Scientist: The target is a DUF1878 domain-containing protein from Bacillaceae, perhaps just one domain of it. The binder is a 93-residue minibinder. How does the starting design sit?
Target: MKSEQLNKIIEKVVEGIYKDYPEILERFGERGKQKCFEDNEHHFRHLETALNMNNNQFFIDYALWLNNVLTSRGMKTEHLIDNFKRIDQVLLAETDFCNKESYQSMLSEAIEELYNIELI
Starting binder: MAKKKLSERRKRQIKRQLKSEVQQGRNYFKKTFPKDAEVLTELLAILNKIDIDEALDDVREFIKKHPNLSFLFRDIYEDVLYILEEIEELQRQ

Predicted starting complex, target first:
Amino acid sequence: MKSEQLNKIIEKVVEGIYKDYPEILERFGERGKQKCFEDNEHHFRHLETALNMNNNQFFIDYALWLNNVLTSRGMKTEHLIDNFKRIDQVLLAETDFCNKESYQSMLSEAIEELYNIELI
Amino acid sequence: MAKKKLSERRKRQIKRQLKSEVQQGRNYFKKTFPKDAEVLTELLAILNKIDIDEALDDVREFIKKHPNLSFLFRDIYEDVLYILEEIEELQRQ
């Protein structure tokens, strides 16, 4: 599934982030935008792996691990939550994305677990 | 214009952060991929045994030895590799 469809989805996610948070572009420039694209490729690879394993917990564990890494570097959990929400929104608009409901379910579960961490 | 090399204090801080990332990743994925998660013990041993500015070739060899691991845990070791390459570039100047 590493396809032209996936690349277009990730481009929409990245463009939406930078449109709504232009201060990120000012802070990190074009290199940061490319890194954001690559991070979203990783999100989709982990979603696909969790789906192929029939194991949603794999994606949830990835999300929790990634949040620990990002917050140890001074980023906020809400930025990861926003990224996952944007993936969910772009997938909702896709009419022919294979297995999109399964991806959306894993994203919703991970978002819920990330909210629980932020409350503590 | 002089460019600062990384201080020894900053190198130790980076090493500590990288070890924490690898250790946390191993622990989080251990339930689902215990055999693959245990391969990260080799990466952790590399980071433990040598100065961070001397680890680059060992990490590259680790990646070559474990190509299937690279797909599933890419964030962990690519970040390690990226940081080590940055250190190597600074030391050449």
């Amino acid at each position: 599934m590493k396809s032209e469809q996936l690349n277009k989805i990730i481009e929409k996610v990245v463009e939406g982030i930078y449109k709504d948070y232009p201060e990120i572009l000012e802070r990190f420039g074009e290199r940061g935008k490319q890194k954001c694209f690559e991070d979203n490729e990783h999100h989709f690879r982990h979603l696909e792996t969790a789906l192929n394993m029939n194991n949603n917990q794999f994606f949830i564990d990835y999300a929790l691990w990634l949040n620990n890494v990002l917050t140890s570097r001074g980023m906020k959990t809400e930025h990861l939550i926003d990224n996952f929400k944007r993936i969910d929104q772009v997938l909702l608009a896709e009419t022919d994305f294979c297995n999109k409901e399964s991806y959306q379910s894993m994203l919703s579960e991970a978002i819920e677990e990330l909210y629980n961490i932020e409350l503590i | 214009m002089a460019k600062k090399k990384l201080s020894e204090r900053r190198k130790r801080q980076i090493k500590r952060q990288l070890k924490s990332e690898v250790q946390q990743g191993r622990n989080y994925f251990k339930k689902t991929f215990p055999k693959d998660a245990e391969v990260l013990t080799e990466l952790l041993a590399i980071l433990n045994k040598i100065d961070i500015d001397e680890a680059l070739d060992d990490v590259r060899e680790f990646i070559k030895k474990h190509p299937n691991l690279s797909f599933l845990f890419r964030d962990i070791y690519e970040d390690v590799l990226y940081i080590l390459e940055e250190i190597e570039e600074l030391q050449r100047q």

Colleague: Not in any way the model can settle on, so I can't list trustworthy starting contacts. Everything we discuss, poses and outcomes alike, is a structure predictor's opinion and not a laboratory measurement.

Scientist: The first candidate carries Phe71Val, in the binder's helix 4. In the computational model, does it tighten or loosen the complex?

Colleague: It is predicted to tighten the complex, so Val71 is carried forward. There is no reliable earlier contact for Phe71, but Val71 now rests against the target's Arg45. A smaller side chain may simply fit better here.

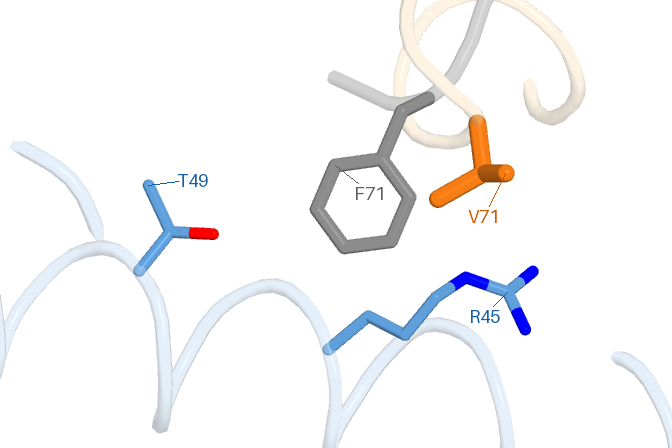
Close-up of Phe71Val near target residues Arg45 and Thr49, with the old side chain gray, the new one orange and the target blue. In every panel, a dashed line is a polar contact in that particular model; a bond that most other predictions lack is treated as absent in the text.

Scientist: Next is Glu21Asp + Tyr28Trp, both in helix 1. How would you rate the pair?

Colleague: Very harmful, most likely, by the prediction; the parent stays. In the parent, Glu21 forms a salt bridge with the target's Arg73, hydrogen-bonds Ser72 and touches Val69, while its backbone hydrogen-bonds Trp65. Tyr28 hydrogen-bonds His46 and packs against His46, Phe58, Asp61 and Tyr62. With both mutations, the model loses a dependable pose. Asp is shorter and Trp bulkier, but the pair can't tell us which matters.

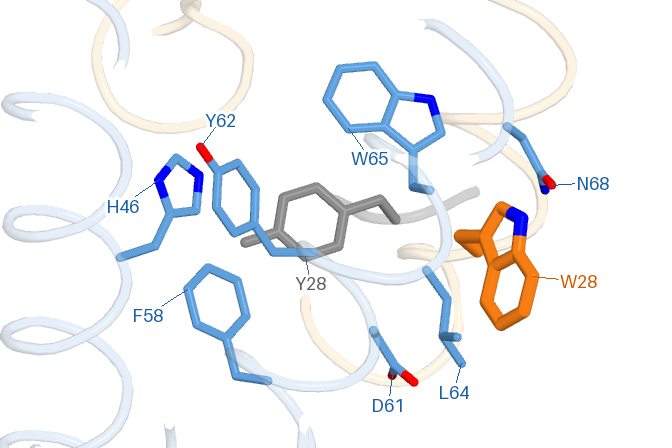
Close-up of Tyr28Trp, with target residues including His46, Phe58, Asp61 and Trp65.

Scientist: I'm deciding whether to order Tyr82Phe, in helix 4. Better or worse than the parent?

Colleague: Much worse; binding is predicted to drop sharply, and the mutation is left out. Tyr82 lies against the target's Arg31, and with Phe82 the docking becomes uncertain. Only the hydroxyl is removed, so its polarity probably matters, although the parent's contacts show packing alone.

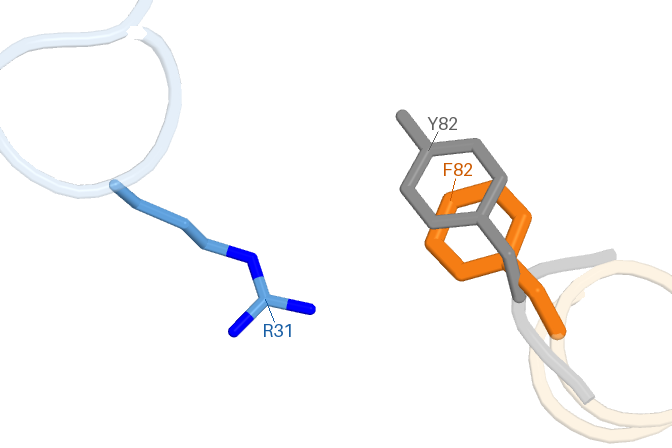
Close-up of Tyr82Phe beside target residue Arg31.

Scientist: Gly25Ile + Leu72Phe puts one mutation in helix 1 and one in helix 4. Does it raise, lower or preserve binding?

Colleague: It lowers it greatly, the model says, so neither is kept. Gly25 only grazes the target's Trp65, whereas Leu72 packs against Arg45, His46, Thr49 and Phe58. No trustworthy pose survives. Both replacements are larger, so crowding is a plausible cause, but the two effects aren't separated.

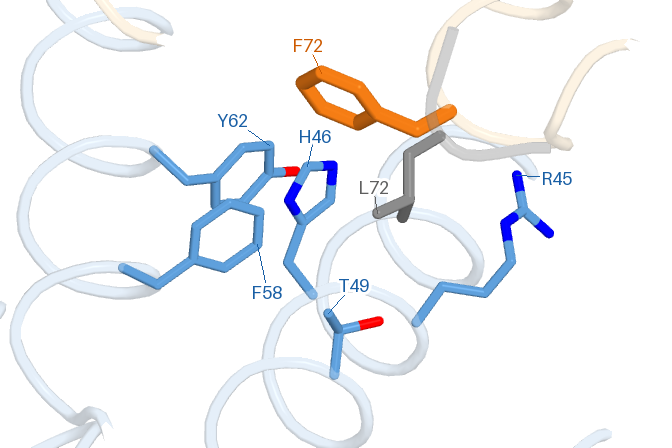
Close-up of Leu72Phe, laid onto the earlier design's pose, near target residues Arg45, His46, Thr49, Phe58 and Tyr62.

Scientist: Back to helix 1 with Tyr28Val alone. Would it be worth keeping?

Colleague: No, binding is predicted to decline steeply with it. Tyr28's hydrogen bond to the target's His46 and its packing on His46, Phe58, Asp61 and Tyr62 have no reliable replacement. Val has neither the aromatic ring nor the hydroxyl, which likely leaves too little to hold this patch.

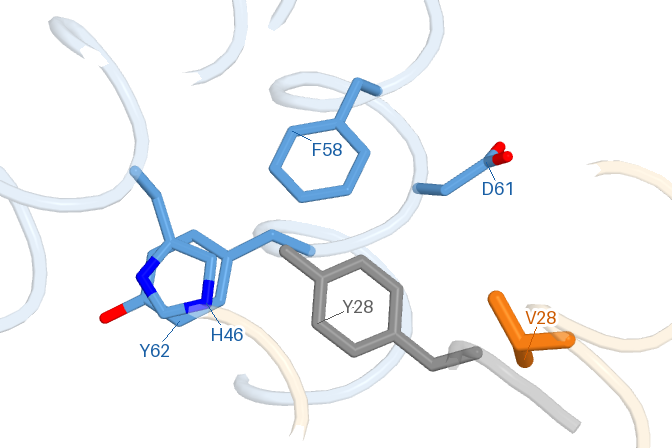
Close-up of Tyr28Val near target residues His46, Phe58, Asp61 and Tyr62.

Scientist: And Tyr28Trp by itself, without the change at Glu21? How does binding shift?

Colleague: Far downward, in the prediction, and the parent keeps Tyr28. The same contacts are at stake, and again no clear pose emerges. So Trp28 is enough to do the damage, while Glu21Asp remains unjudged. Trp keeps an aromatic ring, so aromaticity alone doesn't seem sufficient; Tyr's size and hydroxyl together may suit the site.

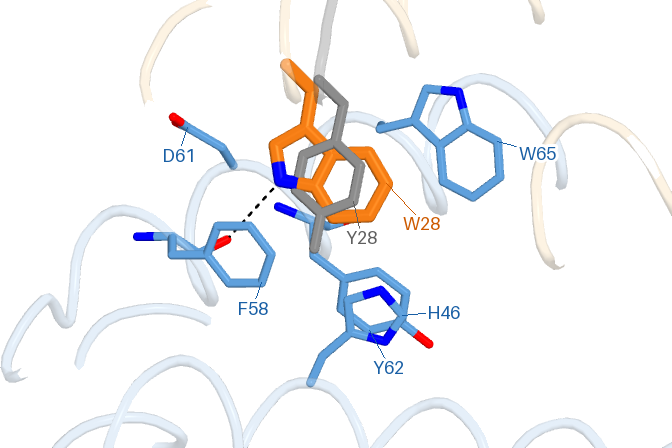
Close-up of Tyr28Trp as a single mutation, near target residues His46, Phe58, Asp61, Tyr62 and Trp65.

Scientist: Glu78Leu is in helix 4. Does it tighten or loosen the modelled complex?

Colleague: It loosens it badly, by the prediction, and is dropped. Glu78 hydrogen-bonds the target's His42, though it also sits near Glu38, a like charge. Leu78 removes that repulsion but can't form a side-chain hydrogen bond, and the pose is lost. The polar contact probably matters more here.

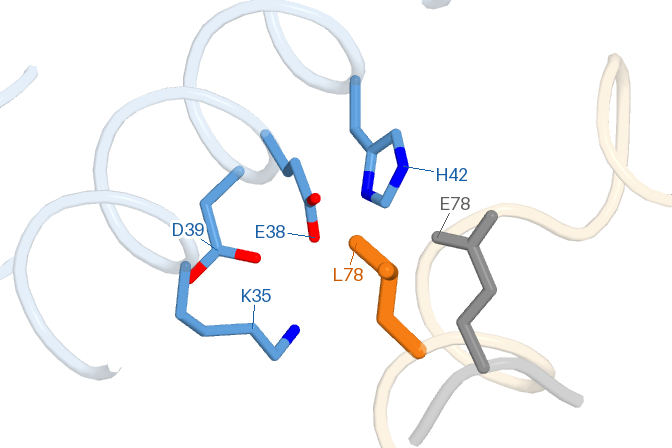
Close-up of Glu78Leu, laid onto the earlier design's pose, near target residues Lys35, Glu38, Asp39 and His42.

Scientist: Leu72Met, then, alone in helix 4. How do you rate it?

Colleague: Harmful, most likely, though the predicted loss is less drastic than the last one. Leu72 stays. Met72 still touches the target's His46 and Phe58 but gives up Arg45 and Thr49. Elsewhere, Tyr28 loses both its contacts with His46, Phe29 gains Phe58, and Arg74 comes near like-charged Arg45. The thinner packing may explain the drop.

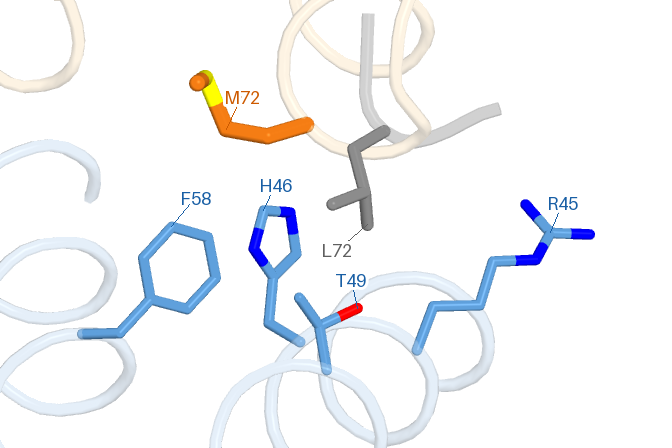
Close-up of Leu72Met near target residues Arg45, His46, Thr49 and Phe58.

Scientist: Should I order Thr32Tyr + Asp79Gln, in helices 1 and 4?

Colleague: It's predicted to be much better, and both mutations join the parent. Thr32 packs on the target's Met53 and Phe58; Tyr32 adds Asp61, with hydrogen bonds to Asp61 and to Gln57's backbone. Asp79 has a salt bridge with Arg73. Gln79 trades it for hydrogen bonds to Lys35 and Asp39, packing on Trp65 and Val69, and a backbone hydrogen bond to Arg73. Longer side chains with polar groups probably reach more partners, but the credit is shared.

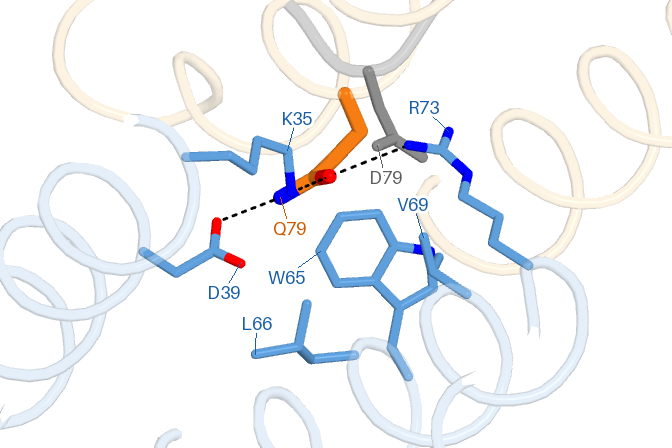
Close-up of Asp79Gln near target residues including Lys35, Asp39, Trp65, Val69 and Arg73.

Scientist: On that new parent, does Gly25Leu + Ile83Leu raise, lower or preserve binding?

Colleague: It lowers it a great deal, as predicted, so both are set aside. Leu25 actually gains packing on the target's Trp65, and Leu83 keeps Ile83's contact with Arg73. Meanwhile Gln79 loses Val69, and Asp75 exchanges its packing on His46 and Trp65 for a salt bridge with Arg45. Those shifts hardly explain so large a fall, and the pair leaves the culprit open.

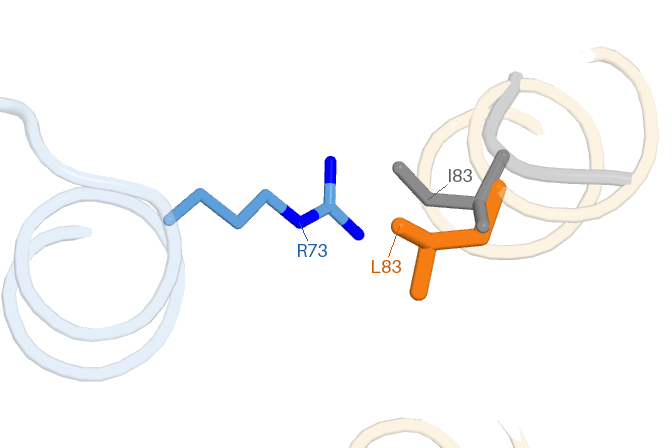
Close-up of Ile83Leu beside target residue Arg73.

Scientist: Tyr32His + Arg74Gln revisits position 32 and adds one in helix 4. Worth adopting?

Colleague: Not especially; predicted binding barely changes, and the parent is kept. His32 hydrogen-bonds the target's Asn55 and Asp61 and still packs on Phe58, but it loses Met53 and the bond to Gln57's backbone. Gln74 removes a positive charge near Arg45 and scarcely touches it. Gains and losses may roughly cancel.

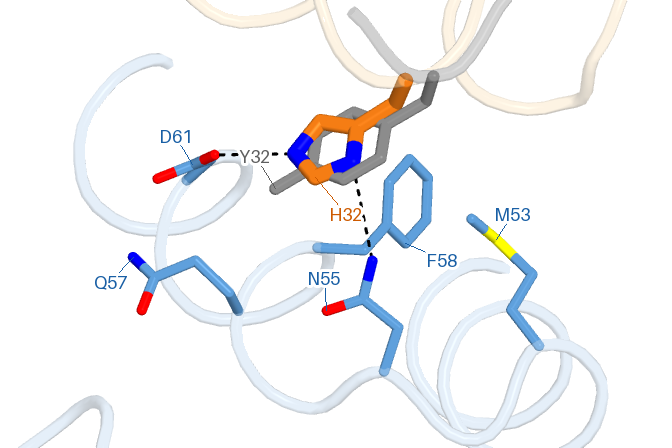
Close-up of Tyr32His near target residues Met53, Asn55, Gln57, Phe58 and Asp61.

Scientist: With Asp75Ser + Glu78Tyr, both in helix 4, how does binding shift?

Colleague: Upward, in the model's estimate, and both are carried forward. Asp75 hydrogen-bonds the target's His42 and packs on His42, His46 and Trp65, but lies near like-charged Asp39; Ser75 keeps only the packing on His42. Glu78's hydrogen bond to His42 gives way to Tyr78 packing on Lys35, Glu38 and His42 and hydrogen-bonding Glu38. Removing two negative charges beside an acidic patch probably helps, though the shares can't be divided.

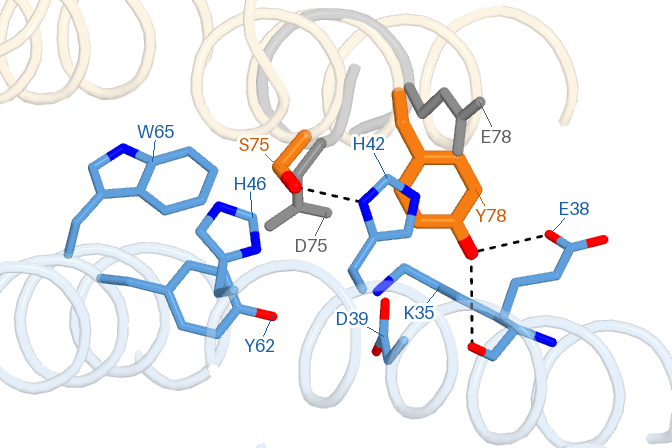
Close-up of Asp75Ser + Glu78Tyr near target residues including Lys35, Glu38, Asp39, His42 and Trp65.

Scientist: Glu21Ala + Val71Ala trims helices 1 and 4. Tighter or looser?

Colleague: Far looser, the model predicts, and neither is kept. Ala21 retains the backbone hydrogen bond to the target's Trp65 but loses the side chain's links to Val69, Ser72 and Arg73. Ala71 still touches Arg45. Tyr78 also lets go of Glu38. Losing the negative charge opposite Arg73 is a likely contributor, even though Glu86 picks up a salt bridge there, but Val71Ala can't be cleared.

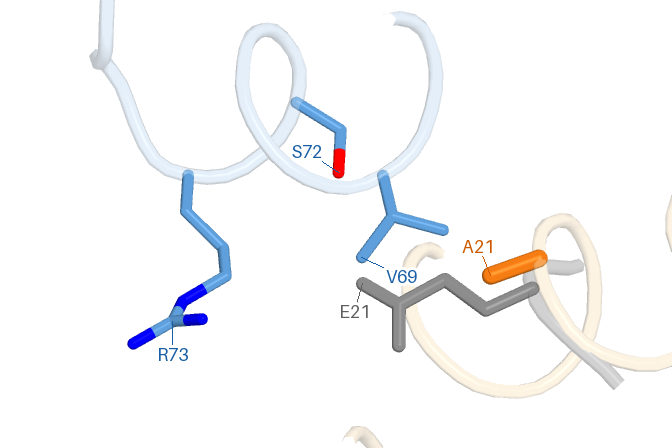
Close-up of Glu21Ala near target residues Val69, Ser72 and Arg73.

Scientist: Rate Tyr32Gln + Val71Ser, again in helices 1 and 4.

Colleague: Strongly harmful, most likely, on the prediction; the parent holds. Tyr32 packs on the target's Met53, Phe58 and Asp61 and hydrogen-bonds Asp61, while Val71 packs on Arg45. Afterward the model can't place the binder with confidence. Both replacements are less greasy, which may weaken the packing, but neither is tested alone.

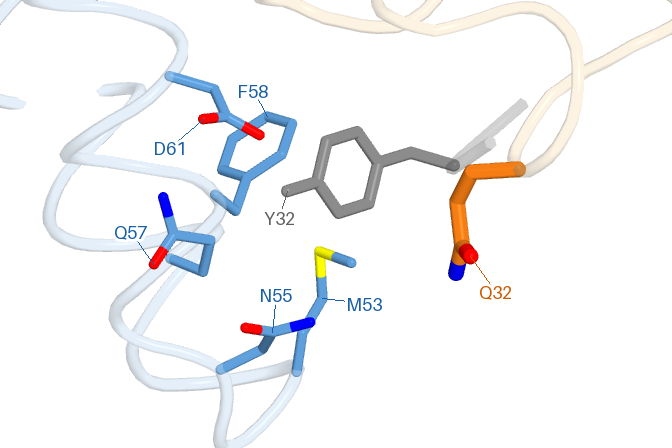
Close-up of Tyr32Gln, laid onto the earlier design's pose, near target residues Met53, Asn55, Gln57, Phe58 and Asp61.

Scientist: Would Tyr32Thr + Val71Pro, at the same two positions, be better or worse to order?

Colleague: Neither; it's predicted to be about the same, so the parent doesn't change. Thr32 keeps only Met53 on the target, and Pro71 still packs on Arg45. Lys31 loses its salt bridge with Asp61 and Leu72 its contact with His46, while Phe29 gains Asp61 and Tyr62. Those gains may offset the losses.

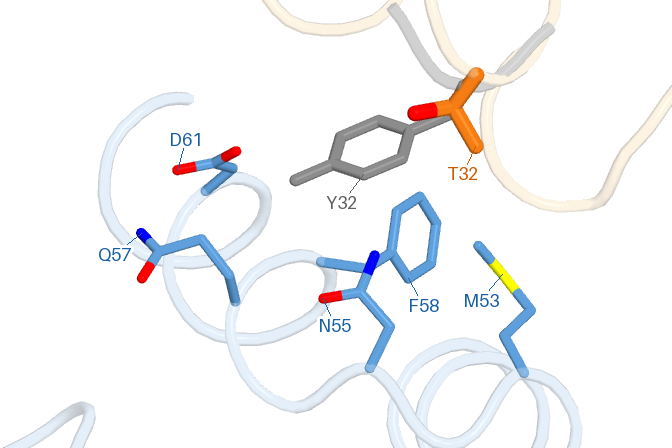
Close-up of Tyr32Thr near target residues Met53, Asn55, Gln57, Phe58 and Asp61.

Scientist: Leu69Gly + Leu72Met pairs a loop mutation with one in helix 4. Does it raise, lower or preserve binding?

Colleague: It raises it, by the prediction, and both are adopted. Position 69 has no lasting target contact before or after. Leu72 packs on the target's His46 and Phe58, whereas Met72 only skims His46. Tyr28 gains Leu64. These contacts don't really explain the improvement, especially as Leu72Met alone looks worse in an earlier parent.

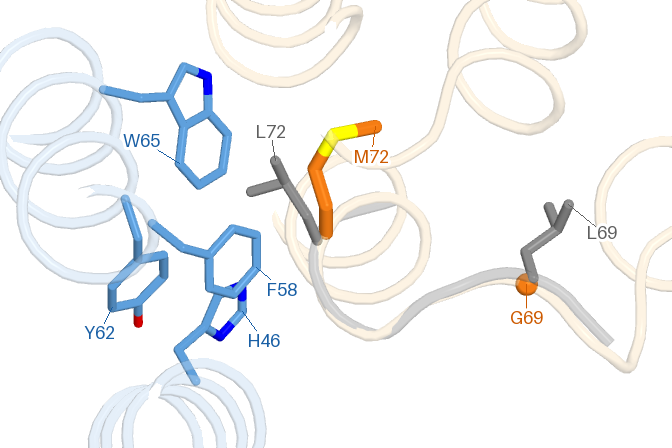
Close-up of Leu69Gly + Leu72Met near target residues His46, Phe58, Tyr62 and Trp65.

Scientist: So which design is the overall best, and what does it contain?

Colleague: That last candidate, predicted to bind far better than the start and with a confident modelled interface. It combines Phe71Val, Thr32Tyr, Asp79Gln, Asp75Ser, Glu78Tyr, Leu69Gly and Leu72Met.
Final binder: MAKKKLSERRKRQIKRQLKSEVQQGRNYFKKYFPKDAEVLTELLAILNKIDIDEALDDVREFIKKHPNGSVMFRSIYYQVLYILEEIEELQRQ

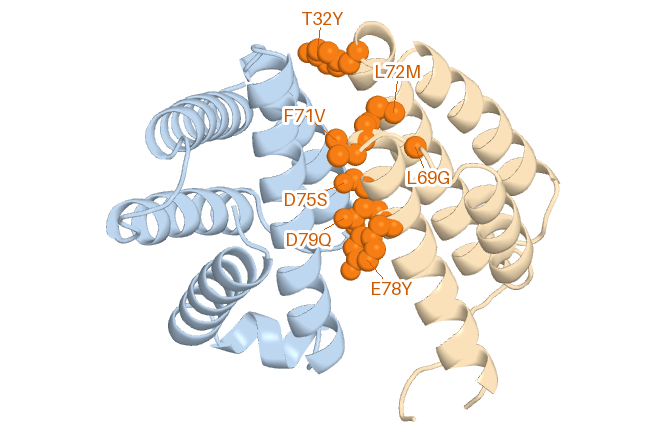
The whole final complex, with the target pale blue, the binder pale orange and the side chains that differ from the start as orange spheres.

Scientist: What does this target want from a binder, then?

Colleague: The predictions favor two helices, 1 and 4, lined with side chains that pack and hydrogen-bond at once. Position 28 wants Tyr, against the target's Asp61, Leu64 and Trp65 in the final model; Trp and Val each fail alone. Position 82 also wants Tyr, which finally packs on and hydrogen-bonds Arg31; Phe fails. Glu21 suits Arg73 and Ser72, though both changes there came with others.

At 78, a side chain that can hydrogen-bond is favored: Leu fails, while Tyr succeeds alongside Ser75. Gln79 serves a mixed patch of Lys35, Asp39, Trp65 and Arg73, but arrived with Tyr32. Position 32 seems more forgiving, since His and Thr hold level in pairs, though the pair with Gln collapses. At 71, Val beats Phe and ends up packing on Arg45, His46, Thr49 and Phe58; the pairs with Ala or Ser do badly, and the one with Pro breaks even.

Avoid extra acid near Glu38 and Asp39, and be wary of bulk at Gly25, where both enlarged versions fail, each with a partner mutation. Position 72 depends on context, so test Met there with its surroundings in mind.